The target is a MobA-like NTP transferase domain-containing protein from Bacteroidota, possibly just one domain of it: MKLGVIILAAGAASRMGKAKMLLPIGNKTILGHIIQEVKALNPATICLVSGKYTAEIQAALDLSSVTLIPFANWQAGMAASIKFGMEALLEKEPAIGGILFVVSDQPFLERQMLFRMIDAFQQSGKGIVAAQYQDQFGTPVLFHPRYIHQIRTLEGDRGAKKLLEKLVDDLVLIDFPLGAFDIDTEEDYAQFQLLLKQQDAY

The starting design is a 74-residue minibinder: SLSSRGNVTLNSKEREKVKATILTLFARLYELRGGRMSRGNRSAIAEFLNRFSDTALANLMFALDEEVKRLEAQ

A model of the two together, with the target as the first chain:
């Protein structure tokens, strides 16, 4: 399957007032980690949709393995970023077999979880595979290209969630409980760093 | 790291109690610093603790307990 990946990094800062995706984790940033995990899928292309923090992303990261897609209208919300990224991807890869959306701020994202999504997509024949955590589902989400038209109709700042709720019969959910973790405050980041430090001690 | 107690072995019941205590200590630490741990983050931390060895869990619990006691004494 020819896989295209869209990393959604156009969003606003956390309540910390910082570019959340550029916070350090070990020897990388959160976004740097996500790019590395996505790259392990050997996709046909990786599109990185940037917005508010485009200059900071360019200054902080080696982007040689991604196609940077600056989105001037990032304030229009998540649906606009999704559509802009998808159109840029399709221009580069018109015969795509799967479209994977990831966000730039899930620090626990791992390639093993993404491999499970791809396997479920291929084995089930279903048109959508989405991550599930707690009592909700969302990103990462993998679409069959038959949904390109429906994705073009997305509006607002809720991303694809409303669309997925209508398509449950063609949807597979993959457990990703760590995807619920959000770094929104300095306290969240401090606790995250402590968890990583204590795990690495052993 | 520092404050290591050496090797620790927990049965499954003890392991669940230690993980629950760690989550309580994290929540208390948030409160002592004027914040609140979200339900999403509590759930993700609980899942991440499943990756810890018995020794790492014990060391984390000890470190958190000491920090909570230190702040409560202020």
């Amino acid at each position: 399957m020819k896989l295209g990946v869209i990393i959604l990094a156009a969003g606003a800062a956390s309540r910390m007032g910082k570019a959340k995706m550029l916070l350090p984790i070990g020897n990388k940033t959160i976004l740097g980690h996500i790019i590395q995990e996505v790259k392990a899928l050997n996709p046909a292309t990786i599109c990185l949709v940037s917005g508010k923090y485009t200059a900071e992303i360019q200054a902080a990261l080696d982007l040689s393995s991604v196609t940077l897609i600056p989105f001037a209208n990032w304030q229009a919300g998540m649906a606009a970023s999704i559509k802009f990224g998808m159109e840029a991807l399709l221009e580069k890869e018109p015969a795509i077999g799967g479209i994977l959306f990831v966000v730039s701020d899930q620090p626990f994202l791992e390639r093993q979880m993404l491999f499970r999504m791809i396997d479920a997509f291929q084995q089930s024949g279903k048109g959508i595979v989405a991550a599930q955590y707690q009592d909700q589902f969302g990103t990462p989400v993998l679409f069959h290209p038959r949904y390109i038209h429906q994705i073009r109709t997305l509006e607002g700042d809720r991303g694809a969630k409303k669309l997925l709720e209508k398509l449950v019969d063609d949807l597979v959910l993959i457990d990703f409980p760590l995807g619920a973790f959000d770094i929104d405050t300095e306290e969240d980041y401090a606790q995250f760093q402590l968890l990583l430090k204590q795990q690495d001690a052993y | 790291s520092l404050s290591s107690r050496g090797n620790v072995t927990l049965n499954s019941k003890e392991r669940e109690k230690v993980k629950a205590t760690i989550l309580t200590l994290f929540a208390r630490l948030y409160e002592l610093r004027g914040g609140r741990m979200s339900r999403g983050n509590r759930s993700a931390i609980a899942e991440f603790l499943n990756r810890f060895s018995d020794t790492a869990l014990a060391n984390l619990m000890f470190a958190l307990d000491e920090e909570v006691k230190r702040l409560e004494a202020q």

The site lies toward the target's C-terminus. It offers hydrophobic side chains (Phe108, Pro177, Leu178, Phe181, Leu194, Leu195), acidic ones (Glu110, Glu187, Asp188) and several glutamines. The binder meets it with three helices and the loop after helix 2. Every structure and binding effect described here comes from computation, not measurement.

## Mutant 1: Phe48Ala and Arg51Glu

In binder helix 2, Phe48 packs against the target's Phe108, Leu178, Leu195 and Gln199, while Arg51 forms a salt bridge with its Glu110. The computed result of Phe48Ala with Arg51Glu is weaker binding.

Ala48 reaches only Leu178. Glu51 loses the bridge and lies against Pro177 and Tyr202, near the like-charged Asp175. Lost packing and charge repulsion probably both contribute, so we keep the starting design.

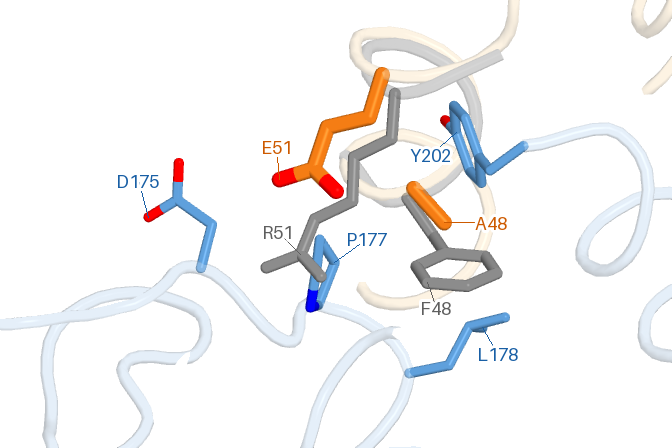
Phe48Ala and Arg51Glu near target Asp175, Pro177, Leu178 and Tyr202, with the old binder laid onto the new pose, old side chains gray, new ones orange and target residues blue. In every panel, a dashed line is a polar contact in that particular model; only those that persist from model to model count as bonds in the text.

## Mutant 2: Phe26Ile and Phe48Tyr

Phe26, in binder helix 1, rests on the target's Gln191 and Leu195, and Phe48 sits against the patch around Leu178. The short version for Phe26Ile with Phe48Tyr: better predicted binding.

Ile26 retains only Gln191, while Tyr48 keeps all the phenylalanine's partners. These contacts do not explain the gain, and neither mutation can be credited alone. Both carry forward into the best design so far.

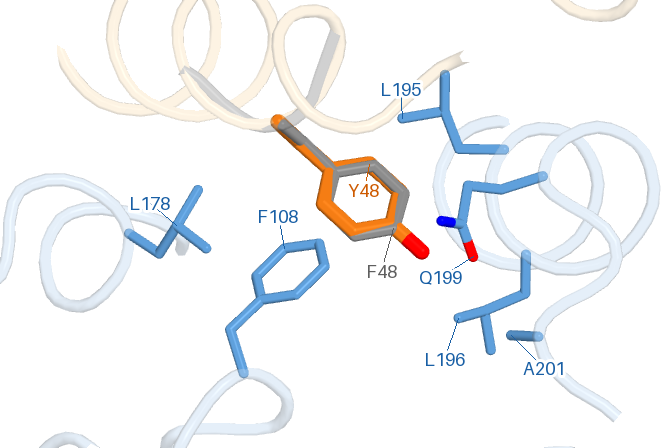
Phe48Tyr among target Phe108, Leu178, Leu195 and Gln199.

## Mutant 3: Phe52Tyr and Glu67Val

The binder's loop residue Phe52 lies on the target's Leu195, Gln198 and Gln199. Glu67, in helix 3, has no stable partner on the target. Phe52Tyr with Glu67Val is worth a look because it is predicted to impair binding.

Tyr52 keeps the glutamines but trades packing on Leu195 for a hydrogen bond to its backbone, perhaps a poor exchange. Val67 makes no lasting contact, though it could act indirectly. Neither is kept.

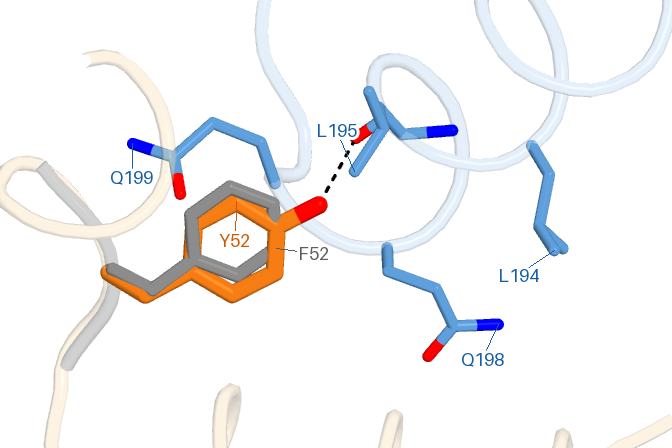
Phe52Tyr beside target Leu195, Gln198 and Gln199.

## Mutant 4: Ile45Leu and Leu64Thr

Ile45, in binder helix 2, contacts the target's Phe181 and Leu195, and Leu64, in helix 3, covers its Leu194. With Ile45Leu and Leu64Thr, predicted affinity worsens.

Leu45 keeps the same partners, but the smaller, more polar Thr64 only grazes Leu194. Binder Arg51 gains Leu178, while Phe52 slips off Leu195. Thinner hydrophobic cover is a plausible cause, and the pair is dropped.

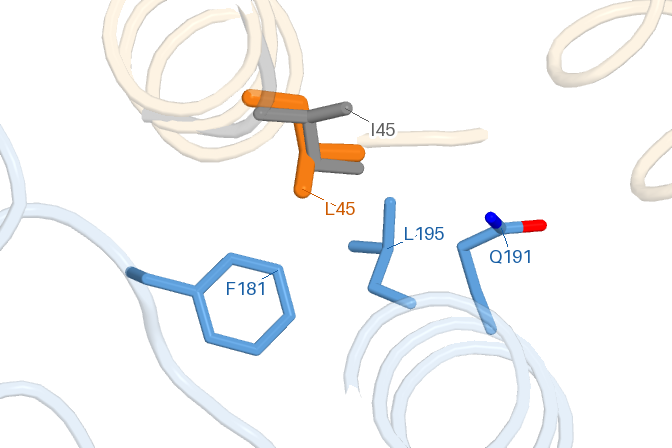
Ile45Leu near target Phe181, Gln191 and Leu195.

## Mutant 5: Leu29Gln and Ala44Trp

Leu29, in binder helix 1, just brushes the target's Gln191, while Ala44, in helix 2, nestles against its Leu178, Ala180 and Phe181. Within the binder, Leu29Gln and Ala44Trp leave the expected affinity about the same.

Gln29 hydrogen-bonds to Gln191, and Trp44 reaches Phe108, Phe181, Phe192 and Leu195. However, binder Asn41 and Ile45 both lose Phe181, and Asn41 loses its bond to the target's Asp182 backbone. Gains and losses seem to cancel, and the best design so far stands.

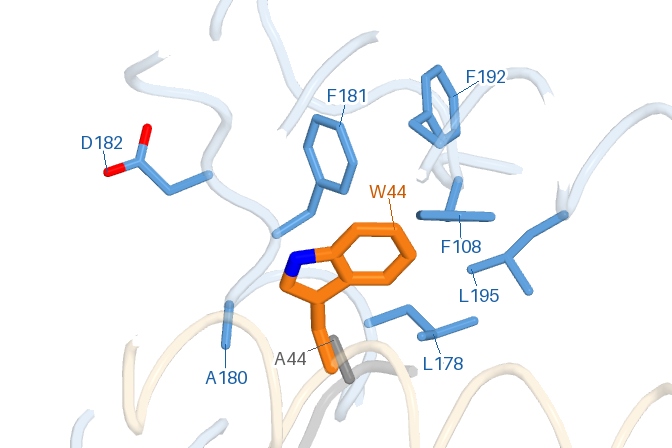
Ala44Trp among target Phe108, Phe181, Phe192 and Leu195.

## Mutant 6: Gly40Met and Asn41Leu

In binder helix 2, Gly40 skims the target's Gln134 and Ala180. Asn41 leans on Phe181 and hydrogen-bonds to Asp188 and the backbone of Asp182. Gly40Met with Asn41Leu is computed to bind far more weakly.

No reliable bound structure emerges. Leucine cannot make the amide's hydrogen bonds, a likely cost, and methionine may crowd the space glycine left open. Both are discarded.

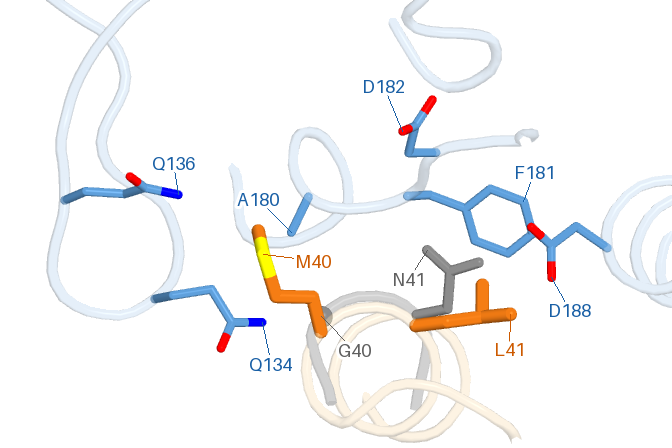
Gly40Met and Asn41Leu near target Gln134, Phe181, Asp182 and Asp188.

## Mutant 7: Asn41Met and Glu47Asp

Binder Asn41 bonds to the target's Asp182 and Asp188, while Glu47, farther along helix 2, lies across its Pro177 and Leu178. In short, Asn41Met with Glu47Asp is expected to bind much worse.

The model cannot place this mutant with confidence, and we set it aside. A second nonpolar replacement suggests that Asn41's hydrogen bonds matter, though the shorter Asp47 may share the blame.

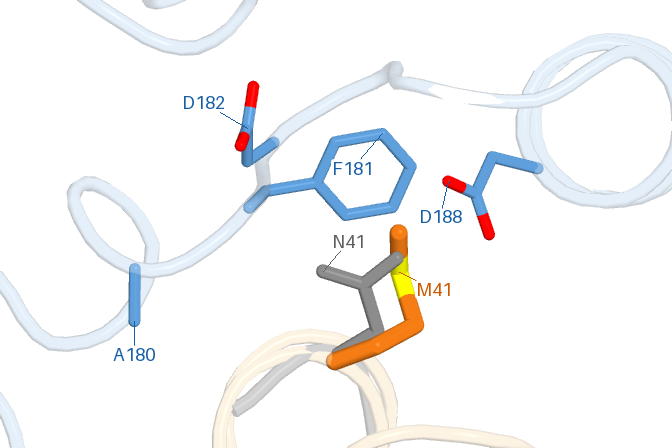
Asn41Met near target Phe181, Asp182 and Asp188.

## Mutant 8: Tyr48Ala and Phe52Val

The binder's Tyr48 covers target Phe108, Leu178, Leu195 and Gln199, and Phe52 adjoins it on Leu195, Gln198 and Gln199. Tyr48Ala with Phe52Val deserves attention because it sharply impairs modelled binding.

Ala48 holds only Leu195, and Val52 only Gln198. Small side chains apparently cannot span the surface these rings covered, so the rings stay.

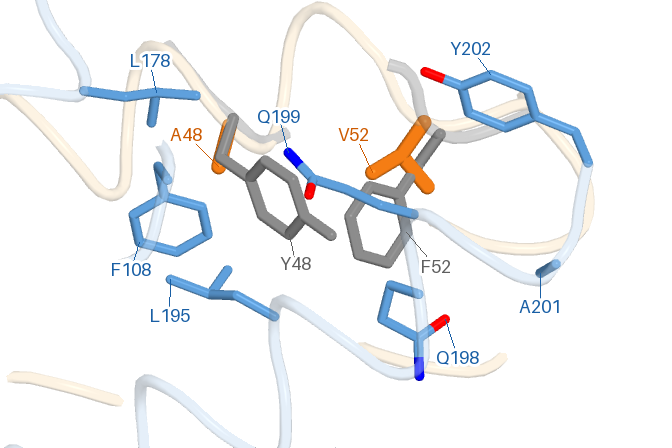
Tyr48Ala and Phe52Val facing target Phe108, Leu178, Leu195 and Gln198.

## Mutant 9: Tyr48Lys and Ala63Ile

Binder Tyr48 occupies the target's largely hydrophobic patch, while Ala63, in helix 3, lightly touches its Gln198. For Tyr48Lys with Ala63Ile, predicted affinity falls steeply.

There is no trustworthy complex to inspect. Placing a charge among leucines and a phenylalanine is probably costly, although Ile63's share is unknown. Neither carries forward.

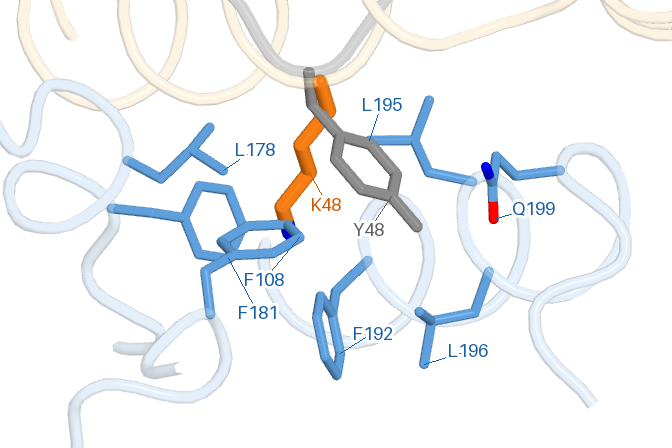
Tyr48Lys near target Phe108, Leu178 and Leu195, with the mutant laid onto the earlier design's pose.

## Mutant 10: Tyr48His and Leu60Ala

Binder Tyr48 rests between the target's Leu178 and Leu195, and Leu60, in helix 3, packs against its Leu194 and Gln198. Making Tyr48His and Leu60Ala in the binder greatly decreases its expected affinity.

The binding geometry is again uncertain. Histidine is aromatic but smaller and more polar than tyrosine, and alanine has little reach, so both may uncover hydrophobic surface. The pair is rejected.

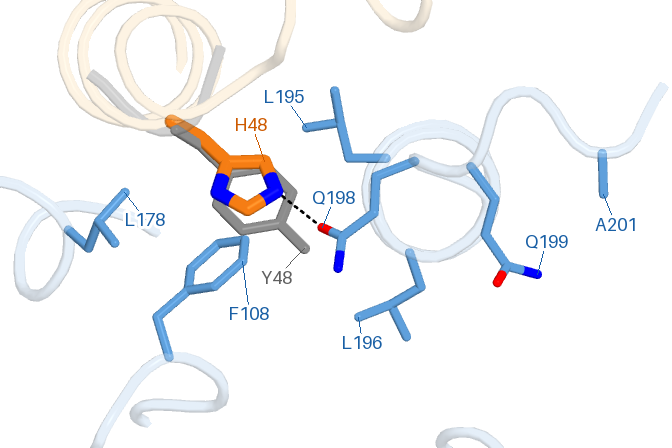
Tyr48His near target Phe108, Leu178, Leu195 and Gln199.

## Mutant 11: Ile26Asn and Glu47Ile

The binder's Ile26 touches target Gln191, and its Glu47 touches target Pro177 and Leu178. Computed binding for Ile26Asn with Glu47Ile is essentially unaltered.

Asn26 replaces packing on Gln191 with a hydrogen bond, and Ile47 keeps the glutamate's partners. Both positions seem to accept a change in polarity, unless opposing effects cancel. The best design so far is unchanged.

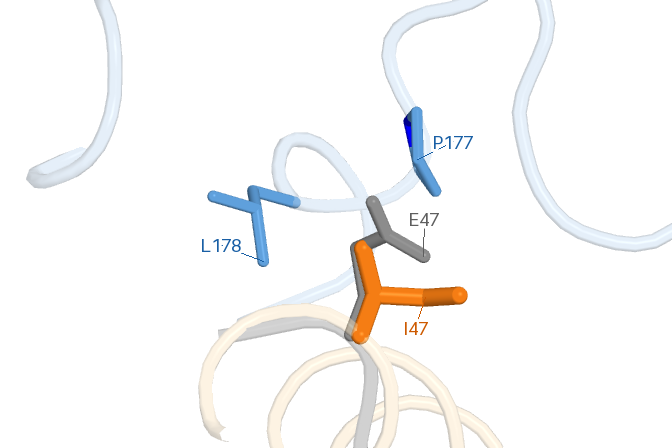
Glu47Ile against target Pro177 and Leu178.

## Mutant 12: Glu47Asp and Arg51Gly

On binder helix 2, Glu47 spans the target's Pro177 and Leu178, and Arg51 pairs with its Glu110. The short version for Glu47Asp with Arg51Gly: far worse predicted binding.

Asp47 reaches only Pro177, Gly51 has no stable contact, and binder Phe52 loses Leu195. The missing salt bridge and shorter reach may both hurt, and glycine can also loosen a helix. We keep neither.

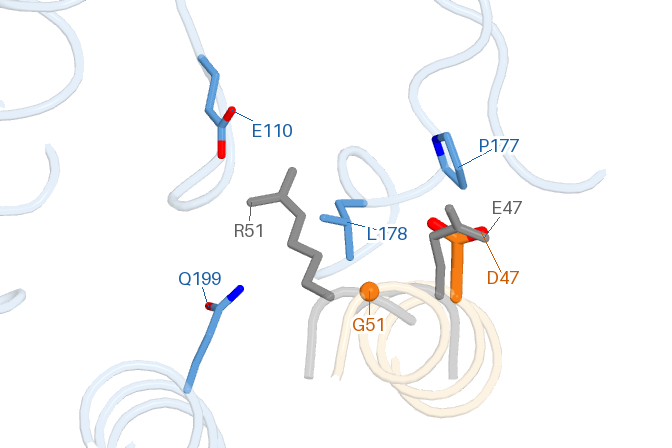
Glu47Asp and Arg51Gly near target Glu110, Pro177 and Leu178.

## Mutant 13: Tyr30Phe and Glu47Gln

Tyr30, in binder helix 1, packs against the target's Glu187 and Gln191 and hydrogen-bonds to its Asp188. Binder Glu47 lies on Pro177 and Leu178. Tyr30Phe with Glu47Gln is instructive because it is predicted to impair binding severely.

No dependable bound arrangement is found, and the mutant is dropped. Glutamine preserves glutamate's length, and uncharged Ile47 appeared tolerable, so suspicion falls on losing the tyrosine hydroxyl that bonds to Asp188.

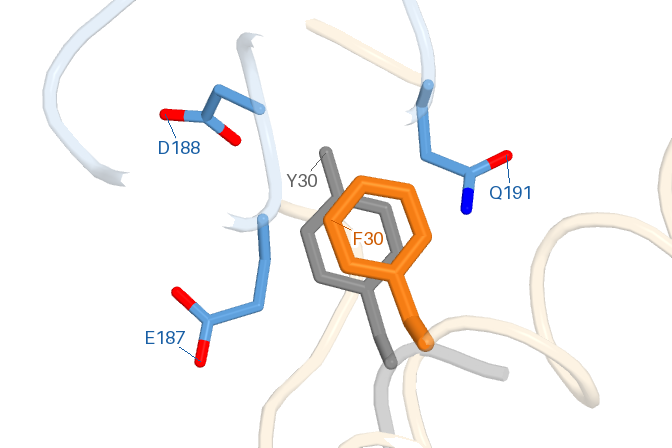
Tyr30Phe near target Glu187, Asp188 and Gln191.

## Mutant 14: Tyr48Pro and Leu60Ile

Binder Tyr48 contacts the target's Phe108, Leu178, Leu195 and Gln199, and Leu60 contacts its Leu194 and Gln198. With Tyr48Pro and Leu60Ile, modelled affinity worsens greatly.

The mutant's placement is unresolved. Proline removes the aromatic ring and can distort helix 2, making it a likelier cause than the conservative Leu60Ile. Both are left behind.

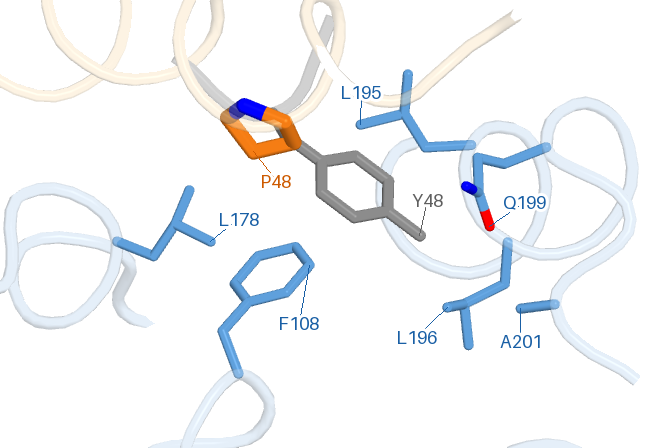
Tyr48Pro near target Phe108, Leu178 and Leu195, with the mutant laid onto the earlier design's pose.

## Mutant 15: Glu47Phe and Leu60His

The binder's Glu47 lies over target Pro177 and Leu178, and its Leu60 over target Leu194 and Gln198. Together, Glu47Phe and Leu60His increase the binder's predicted affinity.

Phe47 keeps the same partners, and a ring plausibly suits their nonpolar surface better than a carboxylate does. His60 retains Leu194 and Gln198 and adds Leu195. Either could be responsible, and both join the best design so far.

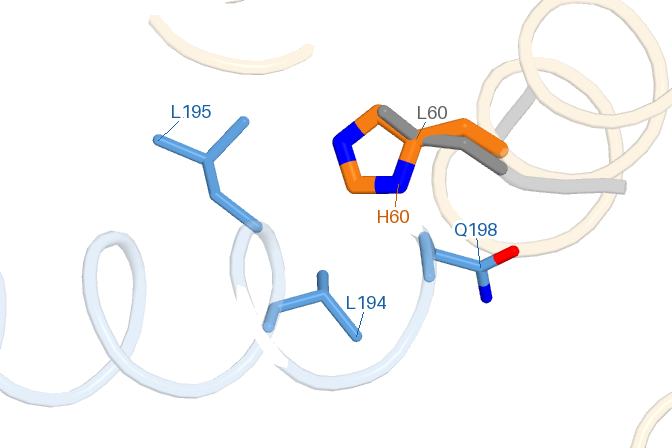
Leu60His against target Leu194, Leu195 and Gln198.

## Mutant 16: Leu2Trp and Phe52Thr

Leu2, at the binder's N-terminus, makes no lasting target contact, while Phe52 covers the target's Leu195, Gln198 and Gln199. The computed result of Leu2Trp with Phe52Thr is much weaker binding.

Neither new residue holds a steady contact. Binder Tyr48 gains a hydrogen bond to the backbone of Leu195, but Ile45 loses its packing on that residue. Removing the ring at 52 is the probable cause, and neither mutation is retained.

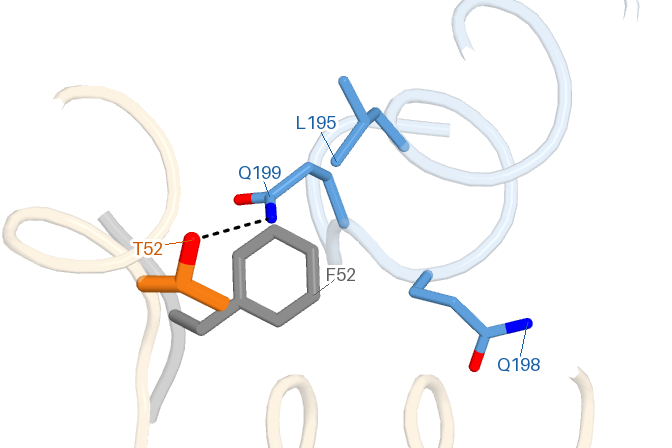
Phe52Thr near target Leu195, Gln198 and Gln199.

## Mutant 17: Arg33Lys and Ala63Val

Arg33, in binder helix 1, rests against the target's Glu187, and Ala63 only grazes its Gln198. In brief, Arg33Lys with Ala63Val is predicted to bind better.

Lys33 keeps that packing and adds a salt bridge with Glu187, while Val63 reaches Leu194. Better charge pairing and extra hydrophobic cover may both help. The two enter the best design so far.

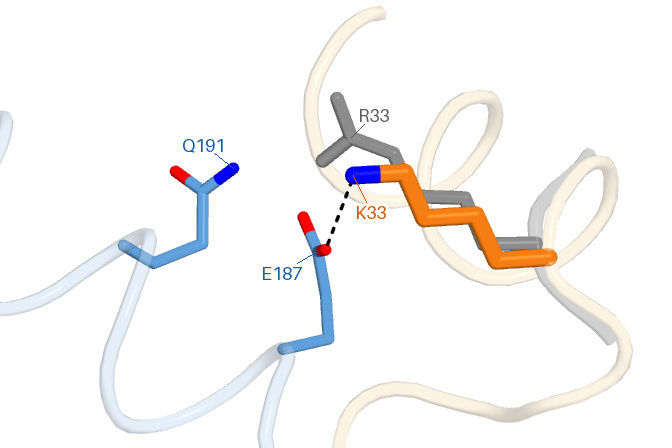
Arg33Lys beside target Glu187 and Gln191.

## Mutant 18: Ser43Pro and Ala44Leu

In binder helix 2, Ser43 hydrogen-bonds to the target's Gln134, and Ala44 sits against its Leu178 and Phe181. Ser43Pro with Ala44Leu is worth a look because it strongly impairs predicted binding.

The model gives no convincing complex. Proline removes the hydroxyl and may disturb the helix. Leu44 could fit poorly too, but size alone is a doubtful explanation, since the larger Trp44 was accommodated. Both are dropped.

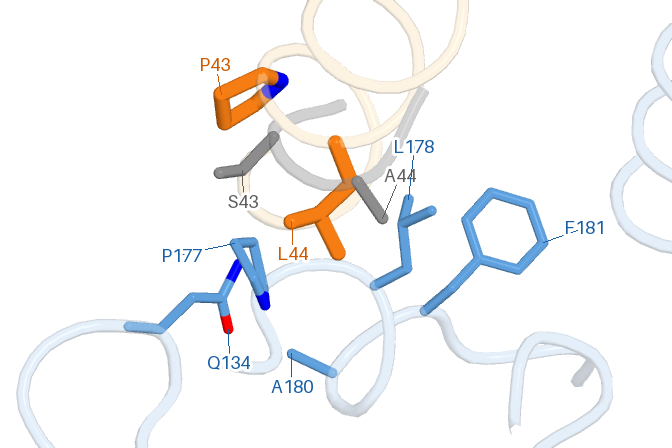
Ser43Pro and Ala44Leu near target Gln134, Leu178 and Phe181.

## The overall best design

Mutant 17 is the overall best, carrying Phe26Ile, Arg33Lys, Glu47Phe, Phe48Tyr, Leu60His and Ala63Val. Its interface is modelled with confidence, and it is predicted to bind far better than the starting design.

Its sequence is: SLSSRGNVTLNSKEREKVKATILTLIARLYELKGGRMSRGNRSAIAFYLNRFSDTALANHMFVLDEEVKRLEAQ

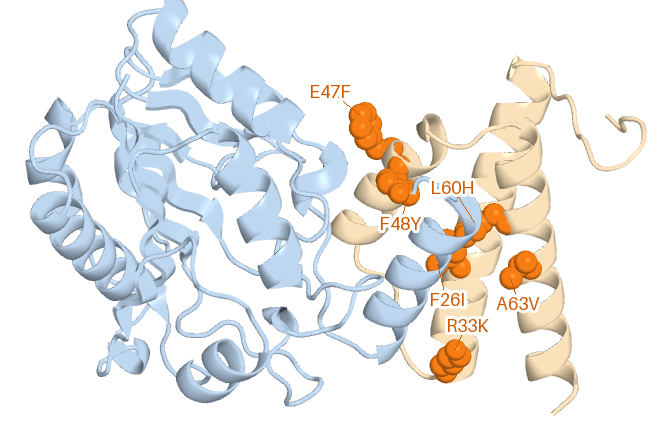
The whole final complex, with the target pale blue, the binder pale orange and side chains that differ from the start as orange spheres.

## What this target wants

Because mutations came in pairs, preferences at single positions remain inferences. The predictions favor an aromatic center on the binder: tyrosine or phenylalanine at 48, against the target's Phe108, Leu178 and Leu195, and phenylalanine at 52, over Leu195, Gln198 and Gln199. Around it they favor Ile45 on Phe181, Phe47 on Pro177 and Leu178, and His60, Val63 and Leu64 covering Leu194.

They also favor specific polar partners. Binder Tyr30 and Asn41 hydrogen-bond to the target's Asp188, with Asn41 also reaching the Asp182 backbone, while Lys33 and Arg51 pair with the target's Glu187 and Glu110. Binder positions 26, 29 and 44 appear more forgiving.

The predictions disfavor small or charged residues at binder position 48, small ones at 52, nonpolar replacements for Asn41, removal of Tyr30's hydroxyl, loss of the positive charge at 51, and proline in helix 2.